The starting design is an 82-residue minibinder that rests its third and fourth helices against the target, a polysaccharide biosynthesis domain-containing protein from Endopterygota, or possibly one domain of it.

Target sequence: MDVLSRPAEEFGNDETLERLWAAKAMEHSDIYFNMLCSVDTRWLQLTPNDDLIYTHFKQDFPDMDVSYVNENEIKNSMNKAKWRIFCEKFKNIVEDYSFGTLMRADAKGDYSEVNTMLVPRVQFYAIEIARNRENLNNEVKKRFKCMAKPNIEAQEHSKIAT

Starting binder: MLKGMSKEEKLKLLREKAKEVAREYFEASGEPNAEEEYEKQAEKADKADAREVANLAFFYILFGAKKSFEEILELALDLVKD

Modelled complex:
């Protein structure tokens, strides 16, 4: 079974299930982008198994440029097979390992339509953990000026003392 | 209300909120050992520093976003933001 085709196979012709999946995917991307805007992403952990995922990613894709991910290159037949093998390593470790997850193509961008692609969850983790650890995702808050902060009414006080 | 809270008070509150989210996650998971796994995570949260407990909360919020989690997310981001 092709991991990259699981979301479509799971939905069939059920418009209600497709809408539920899309809403959850968008909510996850909103939450994740808010985290990227708010913290030093180098310490951010996405799973209890980040170290294992990152180790295997660097072993299997040692030369991959994660700063910009070309959707056409990921989905050619050779790389699609390689990613399927990678993701299957985690099928009993990562919950919902094959579920479609929204990922930004360019690490410096936001979740605009042109910068968003659908990938298996483990593939999302591998690339985003690498982006975080390799200090590529800290560009987000420079470009977007922390616009995605939670709705907290912090009125008069200056910034937190060091 | 985060206004006027010390860093230590925020950390205590975040630990309690992270345990609430973790409990909801494990109760919903259907895992055979959900209660035992929750107790392990609760113990870790009580010993965790700000970044560790924020990462714990982020993980459960990201995967268990079924209930209102905005207050917990706001607290975590405020405590650990640059």
């Amino acid at each position: 079974m092709d991991v990259l085709s699981r979301p479509a196979e799971e939905f069939g012709n059920d418009e209600t299930l497709e809408r539920l999946w899309a809403a959850k995917a968008m909510e996850h991307s909103d939450i994740y982008f808010n985290m990227l805007c708010s913290v030093d992403t180098r310490w951010l952990q996405l799973t209890p198994n980040d170290d294992l995922i990152y180790t295997h990613f660097k072993q299997d894709f040692p030369d991959m440029d994660v700063s910009y991910v070309n959707e056409n290159e990921i989905k050619n037949s050779m790389n699609k097979a390689k990613w399927r093998i990678f993701c299957e390593k985690f099928k009993n470790i990562v919950e919902d390992y094959s579920f479609g997850t929204l990922m930004r193509a360019d690490a410096k961008g936001d979740y605009s339509e042109v910068n968003t692609m659908l990938v298996p969850r483990v593939q999302f983790y591998a690339i985003e953990i690498a982006r975080n650890r390799e200090n590529l995702n800290n560009e987000v808050k420079k470009r977007f000026k922390c616009m995605a902060k939670p709705n907290i009414e912090a009125q008069e006080h200056s910034k937190i003392a060091t | 209300m985060l206004k006027g809270m010390s860093k230590e008070e925020k950390l205590k509150l975040l630990r309690e909120k992270a345990k609430e989210v973790a409990r909801e996650y494990f109760e919903a998971s259907g895992e055979p050992n959900a209660e035992e796994e929750y107790e392990k995570q609760a113990e870790k949260a009580d010993k965790a520093d700000a970044r560790e407990v924020a990462n714990l909360a982020f993980f459960y919020i990201l995967f268990g976003a079924k209930k209102s989690f905005e207050e917990i997310l706001e607290l975590a981001l405020d405590l650990v933001k640059d």

None of these binders has been made or tested, so every structure and effect on binding is a prediction.

On binder helix 3, N55 hydrogen-bonds to the target backbone, while R51, F58, F59, L62 and F63 lie against the surrounding surface. Helix 4 adds F69, L77 and V80, and the binder ends with D82 beside target D40 and K141. Each mutant makes one swap in the binder and is compared with the best design so far.

## N55Q

Binder N55 touches target W43 and Q45 and hydrogen-bonds to their backbone. What happens when N55Q lengthens it by one carbon?

Result: The mutant is a poorer predicted binder, with no reliable placement on the target. The longer side chain may carry the amide past its backbone partners.

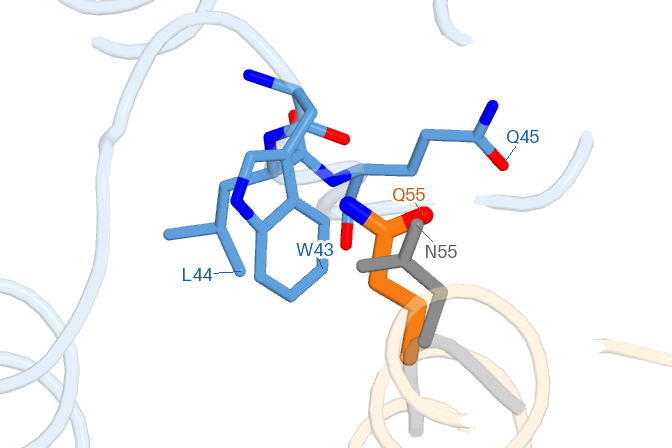
N55Q overlaid on the earlier pose, with the old side chain gray, the new one orange and target W43, L44 and Q45 blue. Throughout, dashed lines are the polar contacts of just the one model drawn; the description keeps to bonds found in a majority of the models.

## N55T

How does N55T fare, offering a hydroxyl where the amide meets the backbone of target W43 and Q45?

Result: This swap is predicted to weaken binding, and the pose becomes uncertain. Short, branched threonine probably cannot reproduce asparagine's hydrogen bonds.

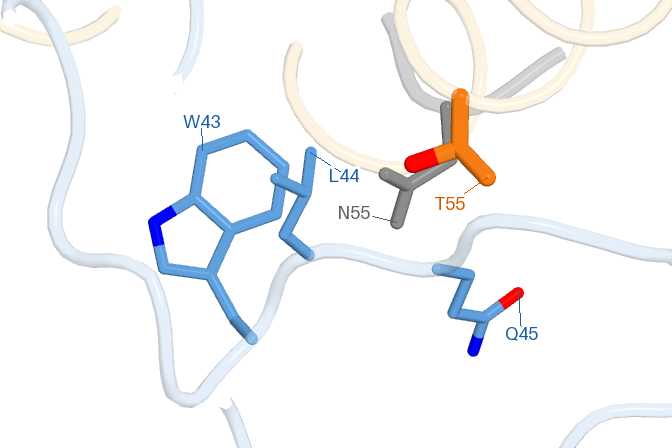
N55T overlaid on the earlier pose beside target W43, L44 and Q45.

## K10I

Binder K10, on helix 1, makes no lasting contact with the target. What does the hydrophobic swap K10I do?

Result: It is expected to reduce affinity, and no dependable pose emerges. The interface contacts do not explain why.

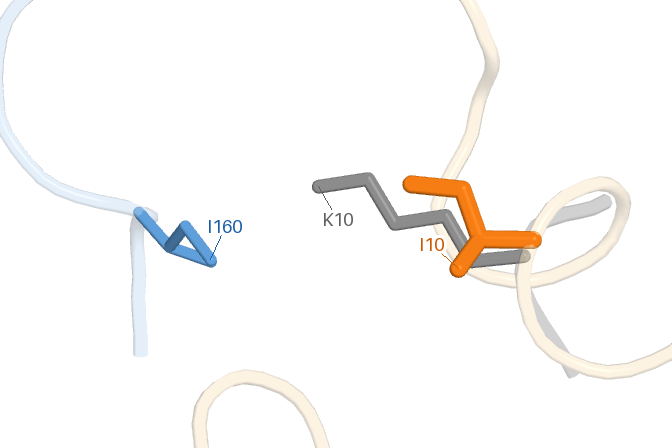
K10I overlaid on the earlier pose, with target I160.

## D82F

Binder D82 forms a salt bridge with target K141 and bonds to the backbone of target D40, close to that residue's negative charge. What if D82F trades the acid for a ring?

Result: Predicted binding is about the same, and the swap is not kept. The binder adopts a different pose, with F82 against target L20 and K24, so this says little about the original site.

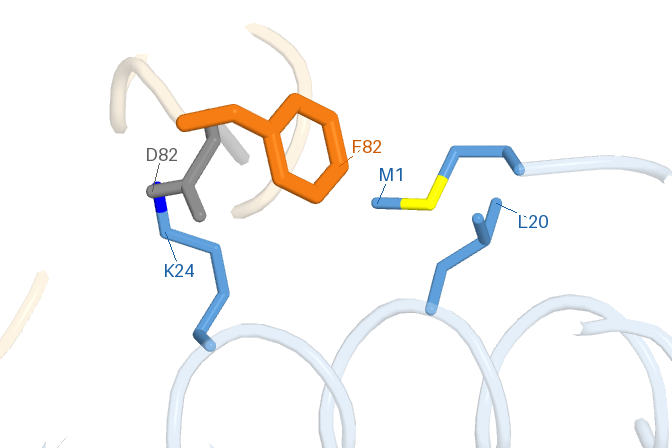
D82F near target M1, L20 and K24, with the old binder overlaid on the new pose.

## D78M

On helix 4, binder D78 has no regular partner on the target. What comes of making it nonpolar with D78M?

Result: The mutant is expected to be a weaker binder, and its position on the target is unresolved. No contact made by D78 accounts for this.

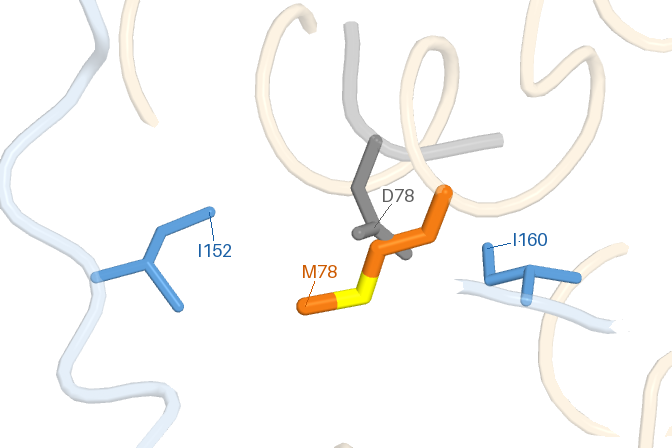
D78M overlaid on the earlier pose, with target I152 and I160.

## E74I

One turn earlier, binder E74 also lacks a consistent target contact. How does E74I compare?

Result: Binding is predicted to weaken, with no trustworthy pose. The contacts offer no reason, though this position, like 10 and 78, may prefer a polar residue exposed to water.

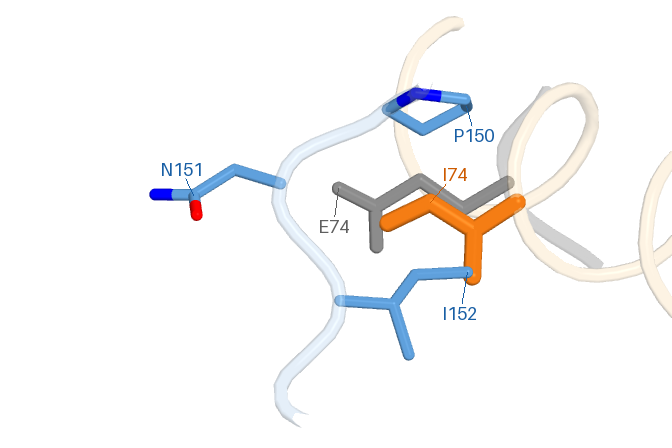
E74I overlaid on the earlier pose, with target P150, N151 and I152.

## F63Q

Binder F63, on helix 3, leans against target R121 and Y125. What follows when F63Q replaces its ring with an amide?

Result: The mutant is a far better predicted binder and becomes the best design so far. Q63 hydrogen-bonds to target Y125 and the pose shifts. Binder A54 now meets target W43, binder F58 reaches target V39, and binder K66 forms a salt bridge with target E27. A flexible polar group probably suits this patch and lets the whole helix settle differently.

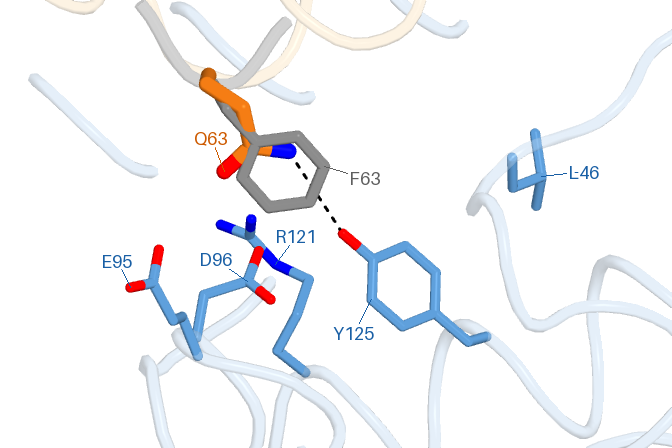
F63Q among target L46, E95, D96, R121 and Y125.

## K66R

With Q63 in place, binder loop residue K66 pairs with target E27 and touches target I31. Does K66R make a difference?

Result: Expected affinity is essentially unchanged, so lysine stays. Arginine keeps both interactions, and binder Q63 adds a hydrogen bond to target D96. Either long, positive side chain seems to serve.

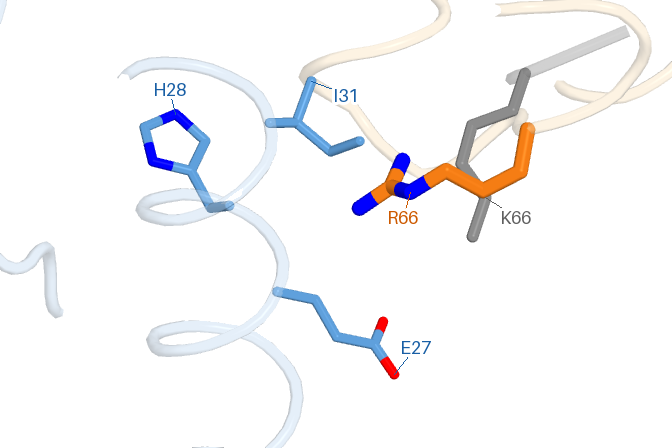
K66R beside target E27, H28 and I31.

## L62Y

Binder L62, on helix 3, nestles among target H28, I31, Y32 and M35. What is the effect of the larger, aromatic L62Y?

Result: The swap is predicted to weaken binding greatly. Tyrosine hydrogen-bonds to target H28 and reaches F124 and Y125 but leaves I31, and binder F58 loses target W43. The extra bulk probably disturbs neighboring packing, outweighing the new contacts.

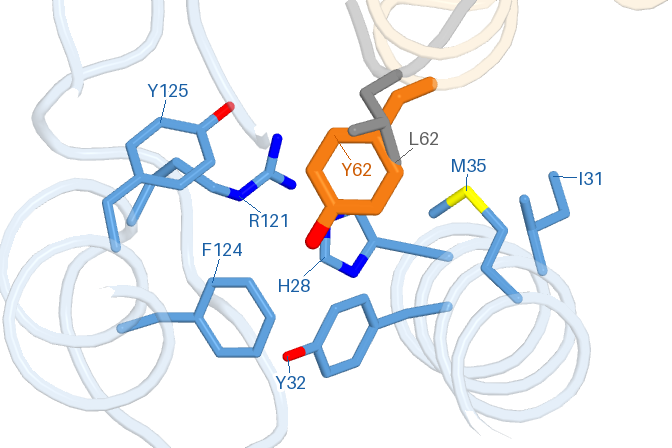
L62Y among target H28, I31, Y32, M35, F124 and Y125.

## D82F with Q63 present

In the shifted pose, binder D82 merely sits near the like charge of target D40. What does D82F do in this setting?

Result: Here it gives a much poorer predicted binder. F82 lies against target D40, R42 and W43, and binder R51 gains a hydrogen bond to the target's W43 backbone. These gains do not explain the decline, but the two D82F mutants show that a swap's effect can depend on the design that receives it.

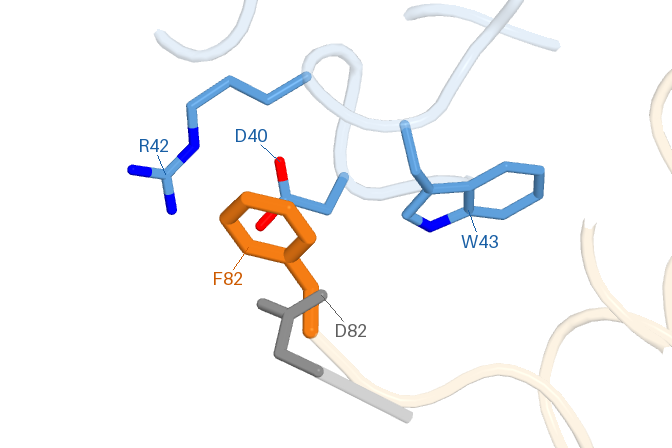
D82F beside target D40, R42 and W43.

## N55D

Binder N55 still bonds to the backbone of target W43 and Q45. What if N55D keeps its shape but makes it an acid?

Result: Affinity is expected to fall sharply, and the binder cannot be placed with confidence. Aspartate adds a charge and lacks asparagine's hydrogen-bond donor. Together with N55Q and N55T, this suggests that the site needs an amide at just this reach.

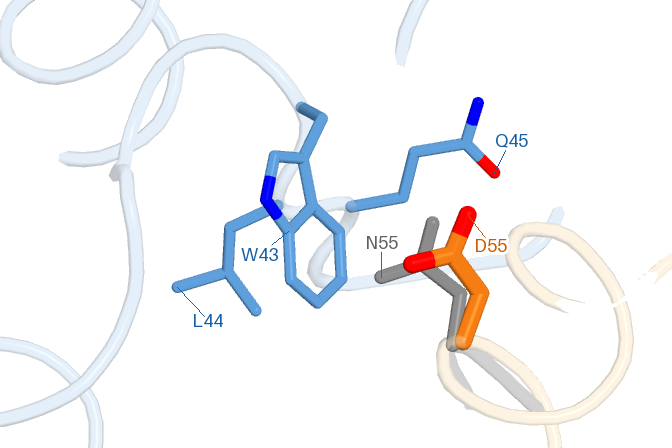
N55D overlaid on the earlier pose beside target W43, L44 and Q45.

## F59V

From helix 3, binder F59 covers target loop residues T47 and P48. How does the design respond when F59V shrinks it?

Result: Predicted binding holds roughly level, and phenylalanine is retained. Valine touches the same pair plus target Q45. Binder L62 exchanges target H28 and I31 for L46, and binder F58 leaves target V39. A small hydrophobic group appears sufficient against this loop.

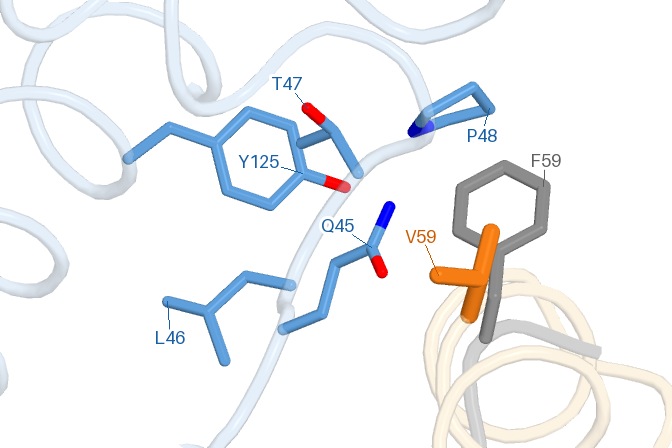
F59V with target Q45, L46, T47, P48 and Y125.

## L77K

Binder L77, on helix 4, now rests on target V39. What happens when L77K puts a charge there?

Result: The mutant is expected to be a stronger binder, making F63Q + L77K the best design so far. K77 only grazes target S38 and V39. Binder Q63 bonds to target D96, and binder E70 and L73 meet target P150 and N34 respectively, while binder F58 loses target V39. Lysine may suit this partly exposed rim and let helix 4 adjust.

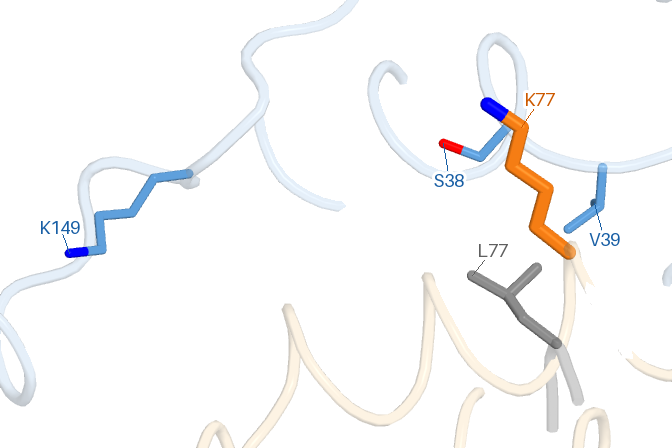
L77K near target S38, V39 and K149.

## K81D

Binder K81, at the end of helix 4, has no persistent target contact. What does reversing its charge with K81D do?

Result: The swap is expected to enhance affinity and is carried forward with the other two. D81 tucks against target V39 and D40, hydrogen-bonding to the D40 backbone and to W43, although binder E70 loses target P150. The short acceptor probably fastens this end of the helix, despite the acid nearby.

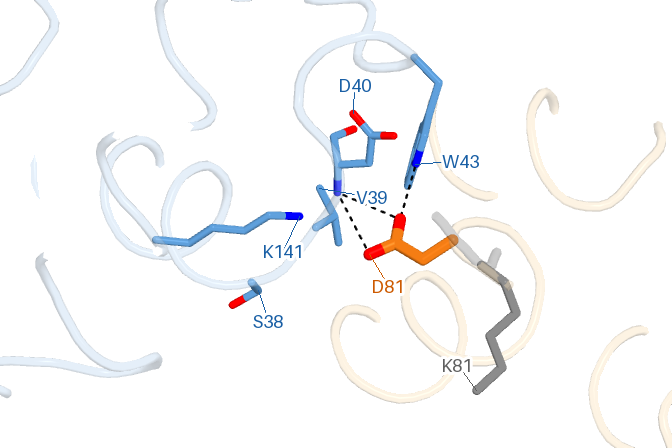
K81D among target S38, V39, D40, W43 and K141.

## F69S

Binder F69, on helix 4, spans target I31, N34 and M35. How does a small polar residue do there, in F69S?

Result: The mutant is a poorer predicted binder. Serine keeps no stable contact, and binder K66 loses its salt bridge with target E27. Binder E31 moves clear of the like charge on target E95, but that apparently cannot offset the lost packing and charge pairing.

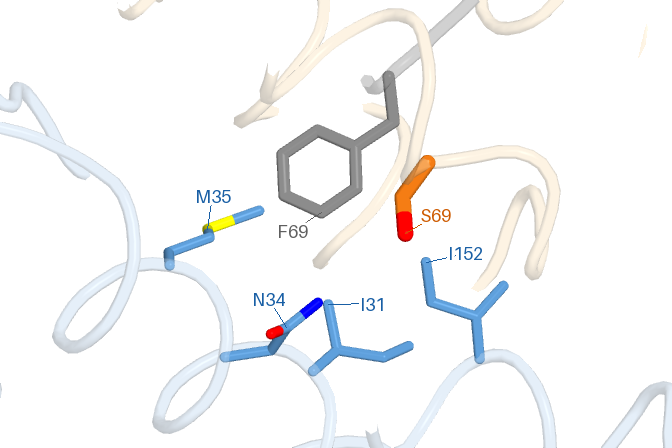
F69S with target I31, N34, M35 and I152.

## R51K

Binder R51, on helix 3, lies along target W43. What changes with R51K?

Result: There is little change in predicted affinity, and arginine remains. Lysine also lies on W43, suggesting that a long side chain matters more than its exact tip.

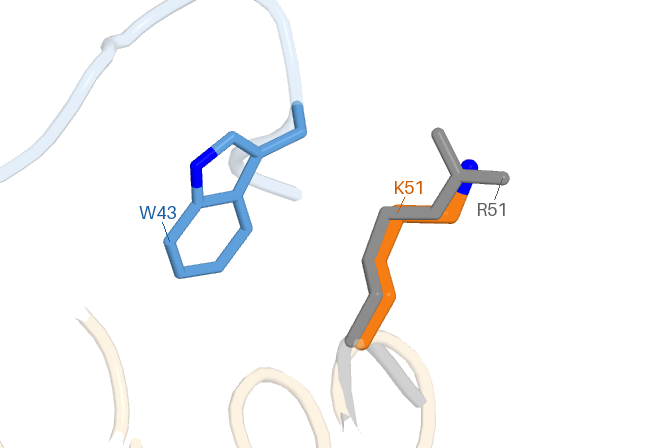
R51K beside target W43.

## F58Y

Binder F58, on helix 3, fits between target M35, W43 and L44. What does the added hydroxyl of F58Y bring?

Result: The mutant is expected to be a far weaker binder. Y58 keeps target M35 and L44 but trades W43 for V39. Binder L73 loses target N34 and M35, and binder D81 loses target V39. This hydrophobic pocket probably accommodates a hydroxyl poorly, displacing the ring and loosening helix 4.

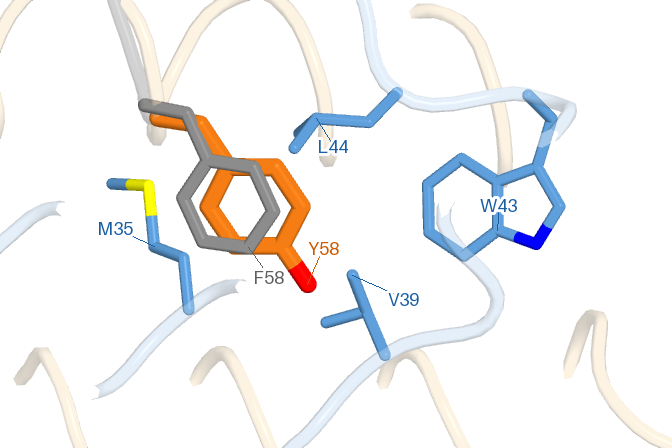
F58Y among target M35, V39, W43 and L44.

## What this target favors

The best design overall is F63Q + L77K + K81D, a far better predicted binder than the start, with a confidently modelled interface.

Final binder: MLKGMSKEEKLKLLREKAKEVAREYFEASGEPNAEEEYEKQAEKADKADAREVANLAFFYILQGAKKSFEEILELAKDLVDD

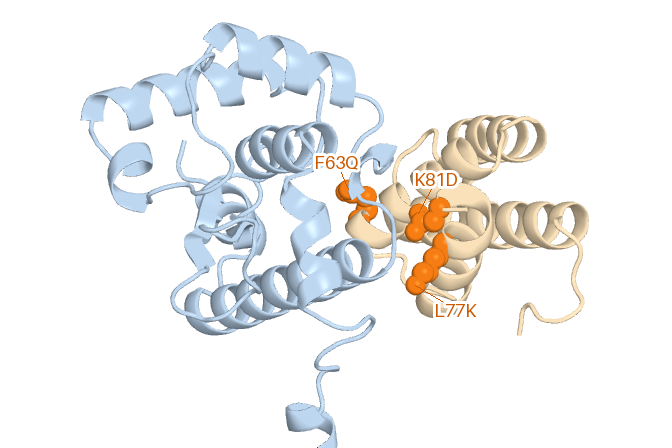
The final complex, with the target pale blue, the binder pale orange and the side chains from F63Q + L77K + K81D as orange spheres.

The predictions favor a hydrophobic center, with binder F58, L62 and F69 covering the target surface formed by I31, M35, W43 and L44. Binder I61 and L73 add packing on target M35, while binder A54, A76 and V80 surround target W43.

Around that center, they favor well-placed polar groups on the binder: asparagine at 55 for the backbone of target W43 and Q45, glutamine at 63 for target D96 and Y125, and aspartate at 81 for target W43 and the D40 backbone. Lysine is preferred to leucine at rim position 77. Lysine or arginine serves at 51 and at 66, which faces target E27, and 59 accepts phenylalanine or valine.

The predictions argue against tyrosine at binder positions 58 and 62, serine at 69, and changes to the length or chemistry of N55. They also give no reason to put hydrophobic residues in place of the binder's charges at 10, 74, 78 or 82.